# Designing an antibody Fv against an HPr-rel-A system PqqD family protein

Target, a bacterial HPr-rel-A system PqqD family protein: MTTRIKDLAVSDNGFVFDPYSGSSFTTNAVGLHIIRRLQANASRSAILQSLDERFEGLTETLDRDLDDFLLVLRQQKLVDPDFRL

Starting Fv, numbered sequentially along each chain: VH: QITLKESGPTLVKPTQTLTLTCTVSGFSLTSYGVNWIRQPPGKALEWLGVIEEDNSKDYNAAFMSRLTITKDNSKNQVVLTMNNMDPVDTATYYCARGLYPFVGLGLAYWGQGTLVTVSS VL: DIQMTQSPSSLSASVGDRVTITCKASQDIFKQLAWYQQKPGKAPKLLIYDASTRHTGVPDRFSGSGYGTDFTFTISSLQPEDIATYFCQQLFSHPFTFGQGTKLEIK

Structure prediction before any mutation:
């Protein structure tokens, strides 16, 4: 399996579309930031640090919230089923 | 267990300001946004707006001039304020949360709703 | 704003019937559509998201399909407890607008 994260069409309003599978979803500003960092090959720690710097009010559950978001990406087949960050 | 509960029920006079508090339990307001929706008796649901986990807000343009949504993360409270109430604003008001963090897939968790009556 | 138009506005059917409700969007919303059930005096209950994915605990007689502007919700074999109003919601862009609803009754 290959991830297509770099090939995702991503709009500023948070719409995410995979032109190969036709899968899509809408995300908010935090999710959009995560997708763009994944497209840039950012590490888990770099993503968490950039979220803390970019967004006010995100807290100690951010690791778990990131994992839940990555679960959605796996369910949408936007990353490999065993993808780990 | 995830719960949301709107304050009320509320009787308001025309021109007065409505304030509703949504108290949440079982999740953090730093992880999920909270939406406000209303339903006039016998009519369609209307999406009013959202306050996201990062405190950003977006409002339905039809209500934007008189609507404010705020929150207090430490109190697990989201507050809707709507100015200049009119009898046509009589409705059941709901707060609701989406299924997953950061994504709009559907509103999986709803409060029981609170009736707001606007009448002299 | 994206308008969501449901058909029919009301419907009567017998227990065991196949029931179909449609929802049309005024513009392309891809698969960003949810279906809800609402019983009188209760909050809406999420049934289907992503046009066709059943939410946890939803019986498999409920299904959804569609992409783009035309969406269909189906109850394969109507049960007495399915008396409710059903409505769609687009989740492509704010405001996340709802259809006007379809009232389902059993004759």

All structures and binding outcomes here were predicted from a model of the interface, and none was measured.

1. Heavy-chain p.Leu105Arg ranked far worse than its parent, the starting design. In CDR-H3, the leucine had only grazed target Phe25, whereas arginine lay against target Val72 and hydrogen-bonded to Gln75. Light-chain Lys31 lost its bond to the backbone of target Ser24. Placing a charge beside a nonpolar patch may have cost more than the new contacts repaid.

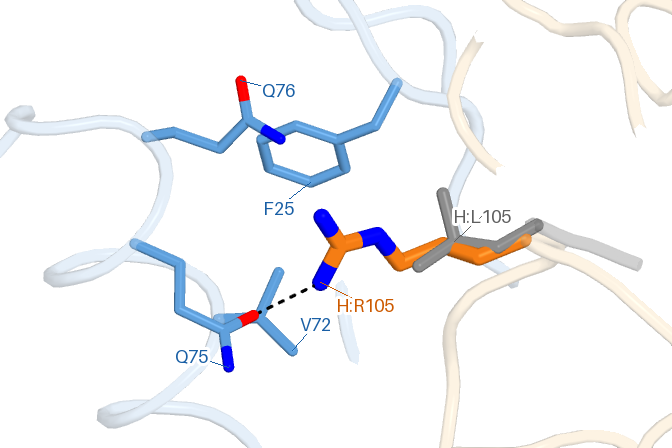
Heavy-chain p.Leu105Arg, with the old side chain gray, the new one orange and target Phe25, Val72, Gln75 and Gln76 blue. Only one of the repeated predictions is pictured each time, with dashes for its possible hydrogen bonds; the description keeps to bonds found in a majority of the models.

2. Together, heavy-chain p.Thr30Asp and p.Phe102Ser scored far below the parent, and the variant could not be placed reliably. The CDR-H1 threonine had hydrogen-bonded to target Thr59, while the CDR-H3 phenylalanine had nestled among target Val30, Gly31, Ile34, Asp65 and Phe69. Emptying that largely hydrophobic pocket was a plausible cause, although neither change was tested alone.

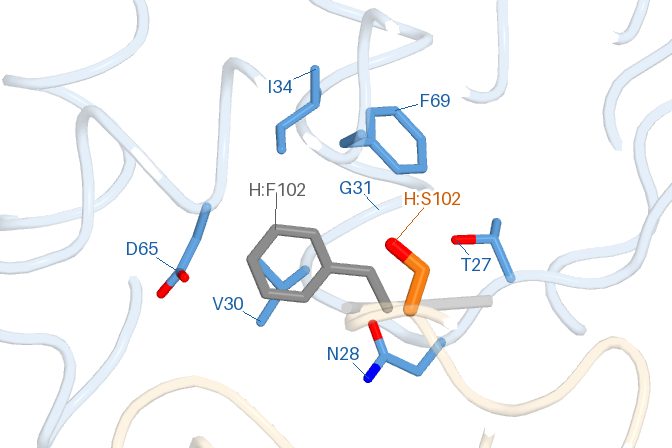
Heavy-chain p.Phe102Ser, laid onto the parent's pose, with target Val30, Ile34 and Phe69.

3. Light-chain p.Gln32Tyr underperformed badly in silico. The CDR-L1 glutamine had hydrogen-bonded to Ser24 and rested against Phe25 in a target strand. A rigid ring may not have fitted where the slender amide did, but the model gave no dependable pose to check.

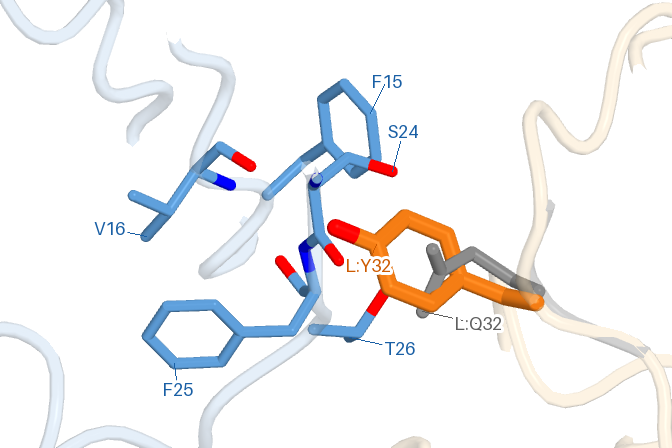
Light-chain p.Gln32Tyr, laid onto the parent's pose, with target Ser24, Phe25 and Thr26.

4. The variant combining heavy-chain p.Pro101His and light-chain p.Asp50Leu was inferior by the score. Histidine kept the CDR-H3 proline's contacts with target Asp65 and Asp68 and added a hydrogen bond to the latter. In CDR-L2, leucine touched target Gln76 but could not reproduce the aspartate's hydrogen bond. Bonds to target Thr27 and Ser24 also disappeared elsewhere, so the losses may have outweighed the gain.

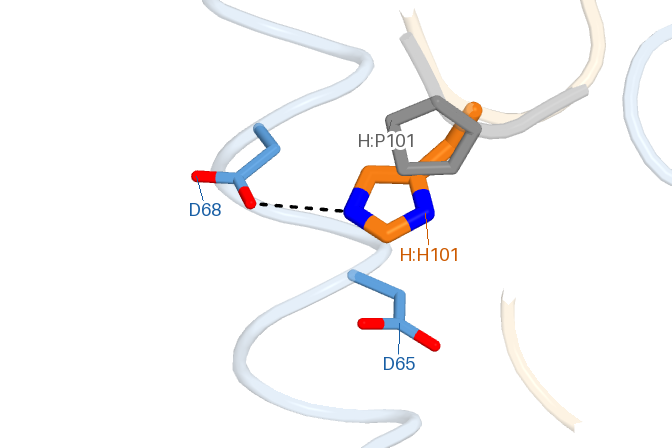
Heavy-chain p.Pro101His beside target Asp65 and Asp68.

5. Pairing heavy-chain p.Val103Leu with light-chain p.Asp50Leu gave a far worse ranking. The longer CDR-H3 side chain retained target Phe25, Phe69 and Val72 and reached Thr27. However, light-chain position 50 again gave up its bond to target Gln76, and other bonds to target Gln75 and Ser24 vanished. Extra packing apparently did not replace these polar contacts, though the effects of the two changes could not be separated.

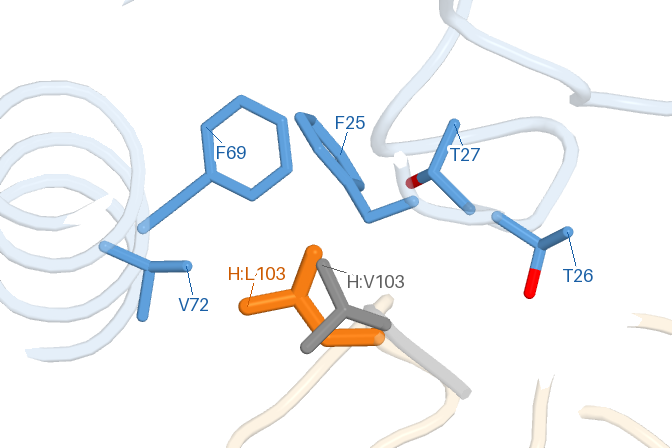
Heavy-chain p.Val103Leu among target Phe25, Thr27, Phe69 and Val72.

6. Heavy-chain p.Glu53Phe scored far below the parent. In CDR-H2, glutamate had hydrogen-bonded to target Asn28 while lying against Val30 and Leu58. A phenyl ring cannot supply that bond and may also have been too bulky, but its placement remained uncertain.

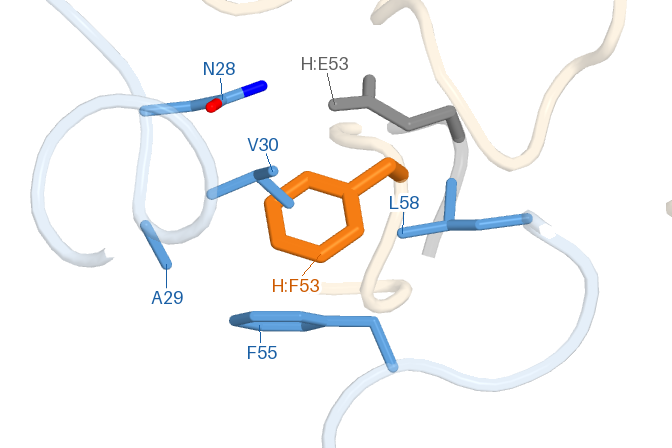
Heavy-chain p.Glu53Phe near target Asn28, Val30 and Leu58.

7. Heavy-chain p.Pro101Lys ranked better, and this variant became the parent. Proline had simply rested against Asp65 and Asp68, about one turn apart on a target helix, whereas lysine formed salt bridges with both. That pairing probably outweighed the nearby positive charge of target Arg64 and a lost contact between heavy-chain Val103 and target Val72.

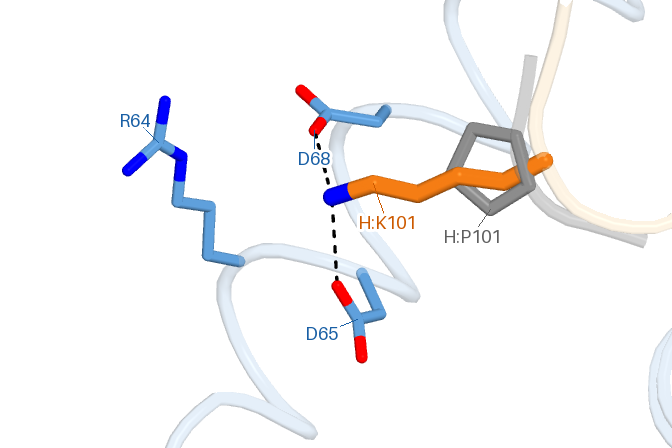
Heavy-chain p.Pro101Lys with target Arg64, Asp65 and Asp68.

8. With heavy-chain p.Thr30Leu and p.Ser31His, the Fv was far inferior by the score and had no trustworthy pose. In the parent, the threonine had touched target Gly57, and the serine had hydrogen-bonded to target Thr61 and Asp65. Replacing that small hydroxyl side chain with a ring may have disturbed a close CDR-H1 fit, although the leucine could have contributed.

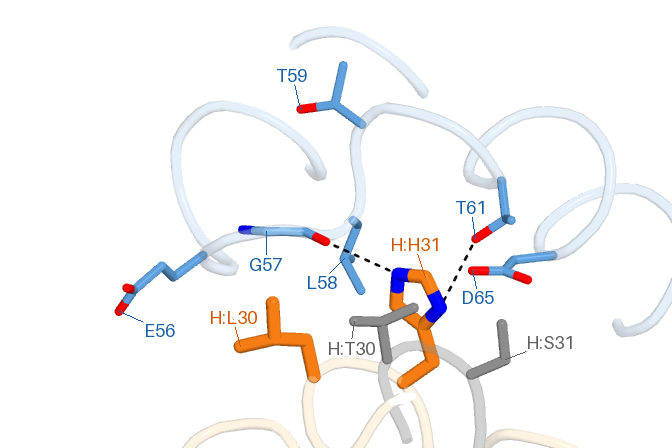
Heavy-chain p.Thr30Leu and p.Ser31His near target Gly57, Thr59, Thr61 and Asp65.

9. Heavy-chain p.Gly104Tyr outperformed the parent in silico and was carried forward. Tyrosine preserved the CDR-H3 glycine's main-chain hydrogen bond with target Thr26 and added packing along Thr26, Thr27 and Asn28. Covering this surface likely explained the gain, despite the loss of a bond from the heavy-chain Phe102 backbone to target Thr27.

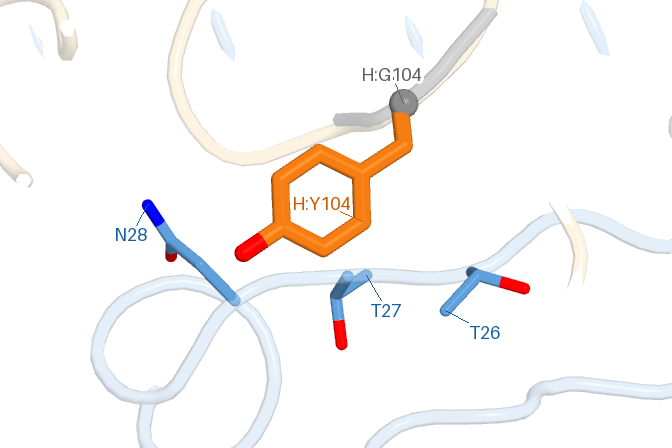
Heavy-chain p.Gly104Tyr alongside target Thr26, Thr27 and Asn28.

10. Heavy-chain p.Asp54Trp with p.Tyr104Asn ranked far worse. Tryptophan kept the CDR-H2 aspartate's contacts with target Val30 and Phe55, reached Leu51 and Leu62, and hydrogen-bonded to Asp65. Asparagine held the main-chain bond but covered only target Thr26. Heavy-chain Ser31 and Glu52 also lost their respective bonds to target Asp65 and Asn28. Either the missing tyrosine ring or displacement by tryptophan could have been responsible.

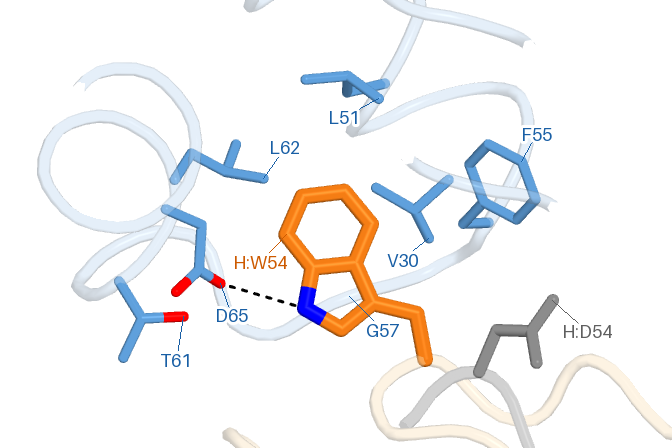
Heavy-chain p.Asp54Trp among target Val30, Leu51, Phe55, Leu62 and Asp65.

11. Heavy-chain p.Glu52Asp scored about level with the parent and was not kept. The shorter CDR-H2 side chain touched target Asn28 without making the glutamate's hydrogen bond, suggesting that this bond alone mattered little.

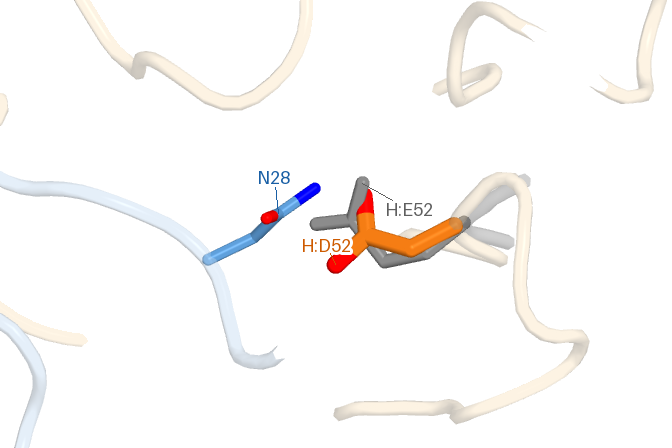
Heavy-chain p.Glu52Asp beside target Asn28.

12. Heavy-chain p.Ser31Arg underperformed by a wide margin in silico. Arginine replaced the serine's hydrogen bond to target Asp65 with a salt bridge, but approached the positively charged target Arg64. Heavy-chain Lys101 also lost its packing against target Asp68. Repulsion and crowding may have overwhelmed the benefit of another cation at this acidic patch.

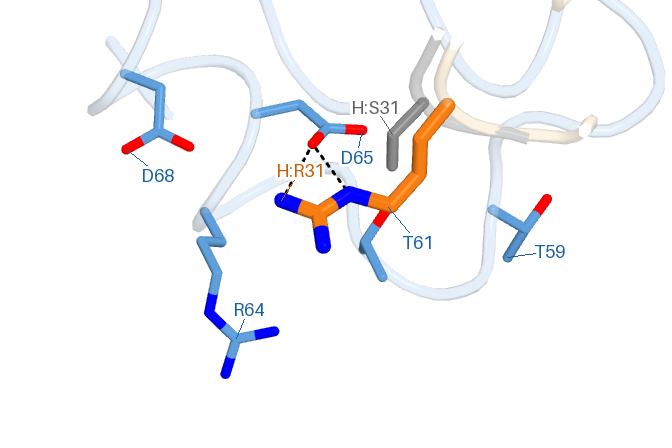
Heavy-chain p.Ser31Arg with target Arg64, Asp65 and Asp68.

13. Light-chain p.Asp50Asn left the ranking essentially unchanged, and the parent was retained. Like aspartate, the amide hydrogen-bonded to target Gln76, although CDR-L1 lost a contact with target Phe17 and a bond to Ser24. Read alongside the variants carrying leucine here, this suggested that hydrogen bonding counted for more than charge.

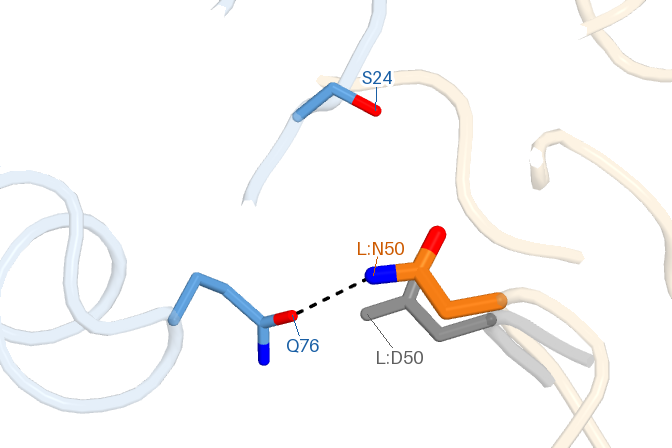
Light-chain p.Asp50Asn near target Ser24 and Gln76.

14. Heavy-chain p.Thr30Met was comparable to the parent by the score and was set aside. Threonine had touched Gly57 and Thr59 in a target loop, while methionine touched only Thr59. This tolerance hinted, without proof, that the accompanying changes had done the harm in variants 2 and 8.

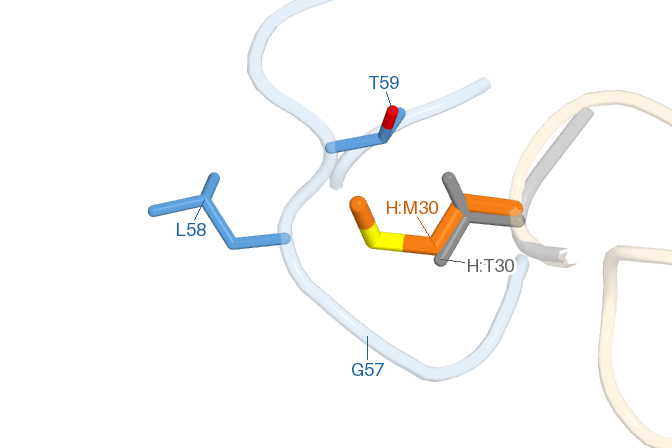
Heavy-chain p.Thr30Met beside target Gly57, Leu58 and Thr59.

15. Heavy-chain p.Tyr104Phe combined with light-chain p.Gln32Lys scored below the parent. Phenylalanine preserved the tyrosine's contacts from target Thr26 to Asn28. Lysine lay against target Phe25 and Thr26 but lacked the glutamine's bond to Ser24, and neighboring light-chain Lys31 lost its hold on target Ser23 and Ser24. The contacts pointed toward the light-chain change, though no variant isolated it.

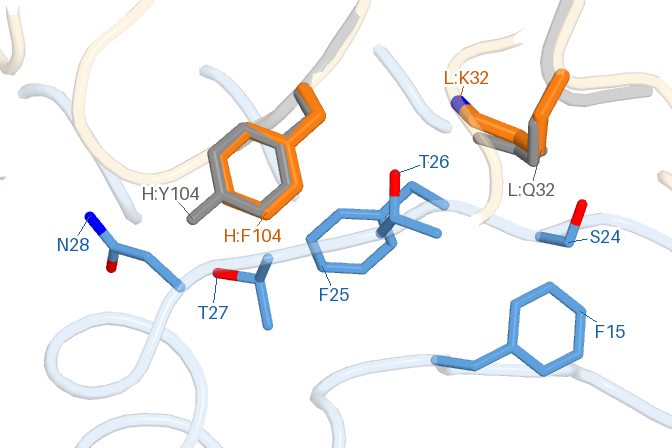
Heavy-chain p.Tyr104Phe and light-chain p.Gln32Lys along target Ser24 to Asn28.

16. The heavy-chain reversion p.Lys101Pro ranked about the same as the parent, so lysine stayed. Proline still touched target Asp65 and Asp68, but both salt bridges were gone. The contacts did not explain why undoing an earlier gain cost so little; perhaps lysine mattered less once heavy-chain Tyr104 was present.

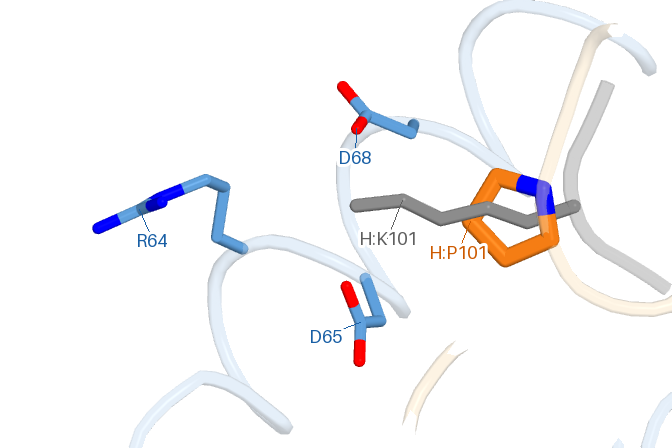
Heavy-chain p.Lys101Pro with target Arg64, Asp65 and Asp68.

17. Heavy-chain p.Leu105Ser roughly matched the parent in silico and was not adopted. Leucine had merely brushed target Phe25 and Gln76, and serine made no lasting contact. Some light-chain contacts with the target strand also lapsed without evident cost. The leucine thus seemed dispensable, implying that the penalty in variant 1 arose from arginine's charge or length.

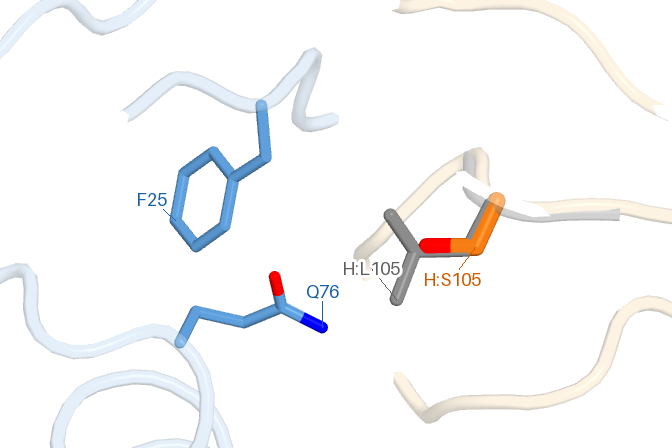
Heavy-chain p.Leu105Ser near target Phe25 and Gln76.

18. Heavy-chain p.Phe102Tyr with light-chain p.Phe92Val was superior by the score, and both changes were kept. Tyrosine retained the main-chain bond to target Asn28 and the pocket contacts with Val30, Ile34, Asp65 and Phe69, adding Gly31. In CDR-L3, valine gave up target Phe15 but kept its backbone bond to Thr26. Light-chain Gln32 gained a bond to target Thr26 as light-chain Leu91 lost one, and light-chain framework Tyr67 bonded to the backbone of target Gly22. A fuller pocket, a resettled light chain or both may have produced the gain.

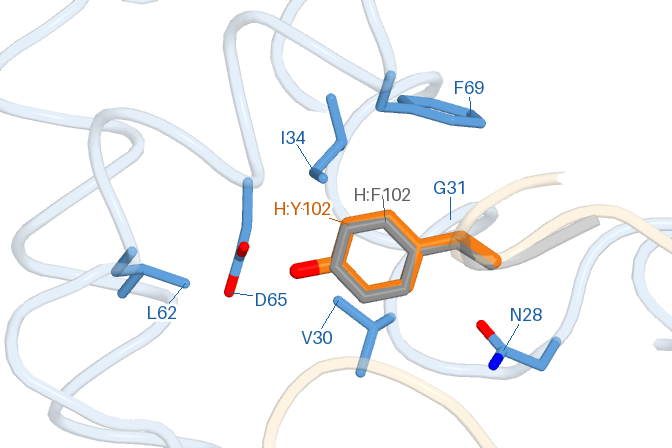
Heavy-chain p.Phe102Tyr among target Val30, Gly31, Ile34, Asp65 and Phe69.

Variant 18 was the best overall and ranked far better than the starting design. It carried heavy-chain p.Pro101Lys, p.Phe102Tyr and p.Gly104Tyr, together with light-chain p.Phe92Val, and its interface was predicted with confidence.

Final Fv: VH: QITLKESGPTLVKPTQTLTLTCTVSGFSLTSYGVNWIRQPPGKALEWLGVIEEDNSKDYNAAFMSRLTITKDNSKNQVVLTMNNMDPVDTATYYCARGLYKYVYLGLAYWGQGTLVTVSS VL: DIQMTQSPSSLSASVGDRVTITCKASQDIFKQLAWYQQKPGKAPKLLIYDASTRHTGVPDRFSGSGYGTDFTFTISSLQPEDIATYFCQQLVSHPFTFGQGTKLEIK

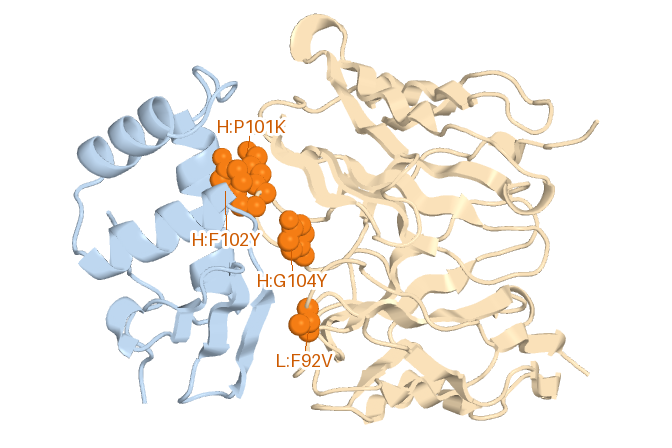
The final complex, with the target pale blue, the Fv pale orange and side chains that differ from the start as orange spheres.

Against this target, the predictions favored an interface built around heavy-chain positions 101 to 104. They preferred an aromatic ring at 102, in the pocket lined by target Val30, Ile34 and Phe69, and another at 104, along target Thr26 to Asn28, each anchored by a main-chain hydrogen bond. Between them, valine remained against target Phe25. Lysine at heavy-chain 101 complemented target Asp65 and Asp68, although its advantage appeared to depend on context.

Around this core, the predictions favored keeping polar partners: heavy-chain Ser31 for target Asp65, heavy-chain Glu53 for target Asn28, light-chain Gln32 for target Ser24, and aspartate or asparagine at light-chain 50 for target Gln76. Heavy-chain positions 30, 52 and 105 tolerated methionine, aspartate and serine, respectively. The changes most clearly to be avoided, judged by predicted binding, were arginine at heavy-chain 31 or 105 and aromatic replacements for heavy-chain Glu53 or light-chain Gln32.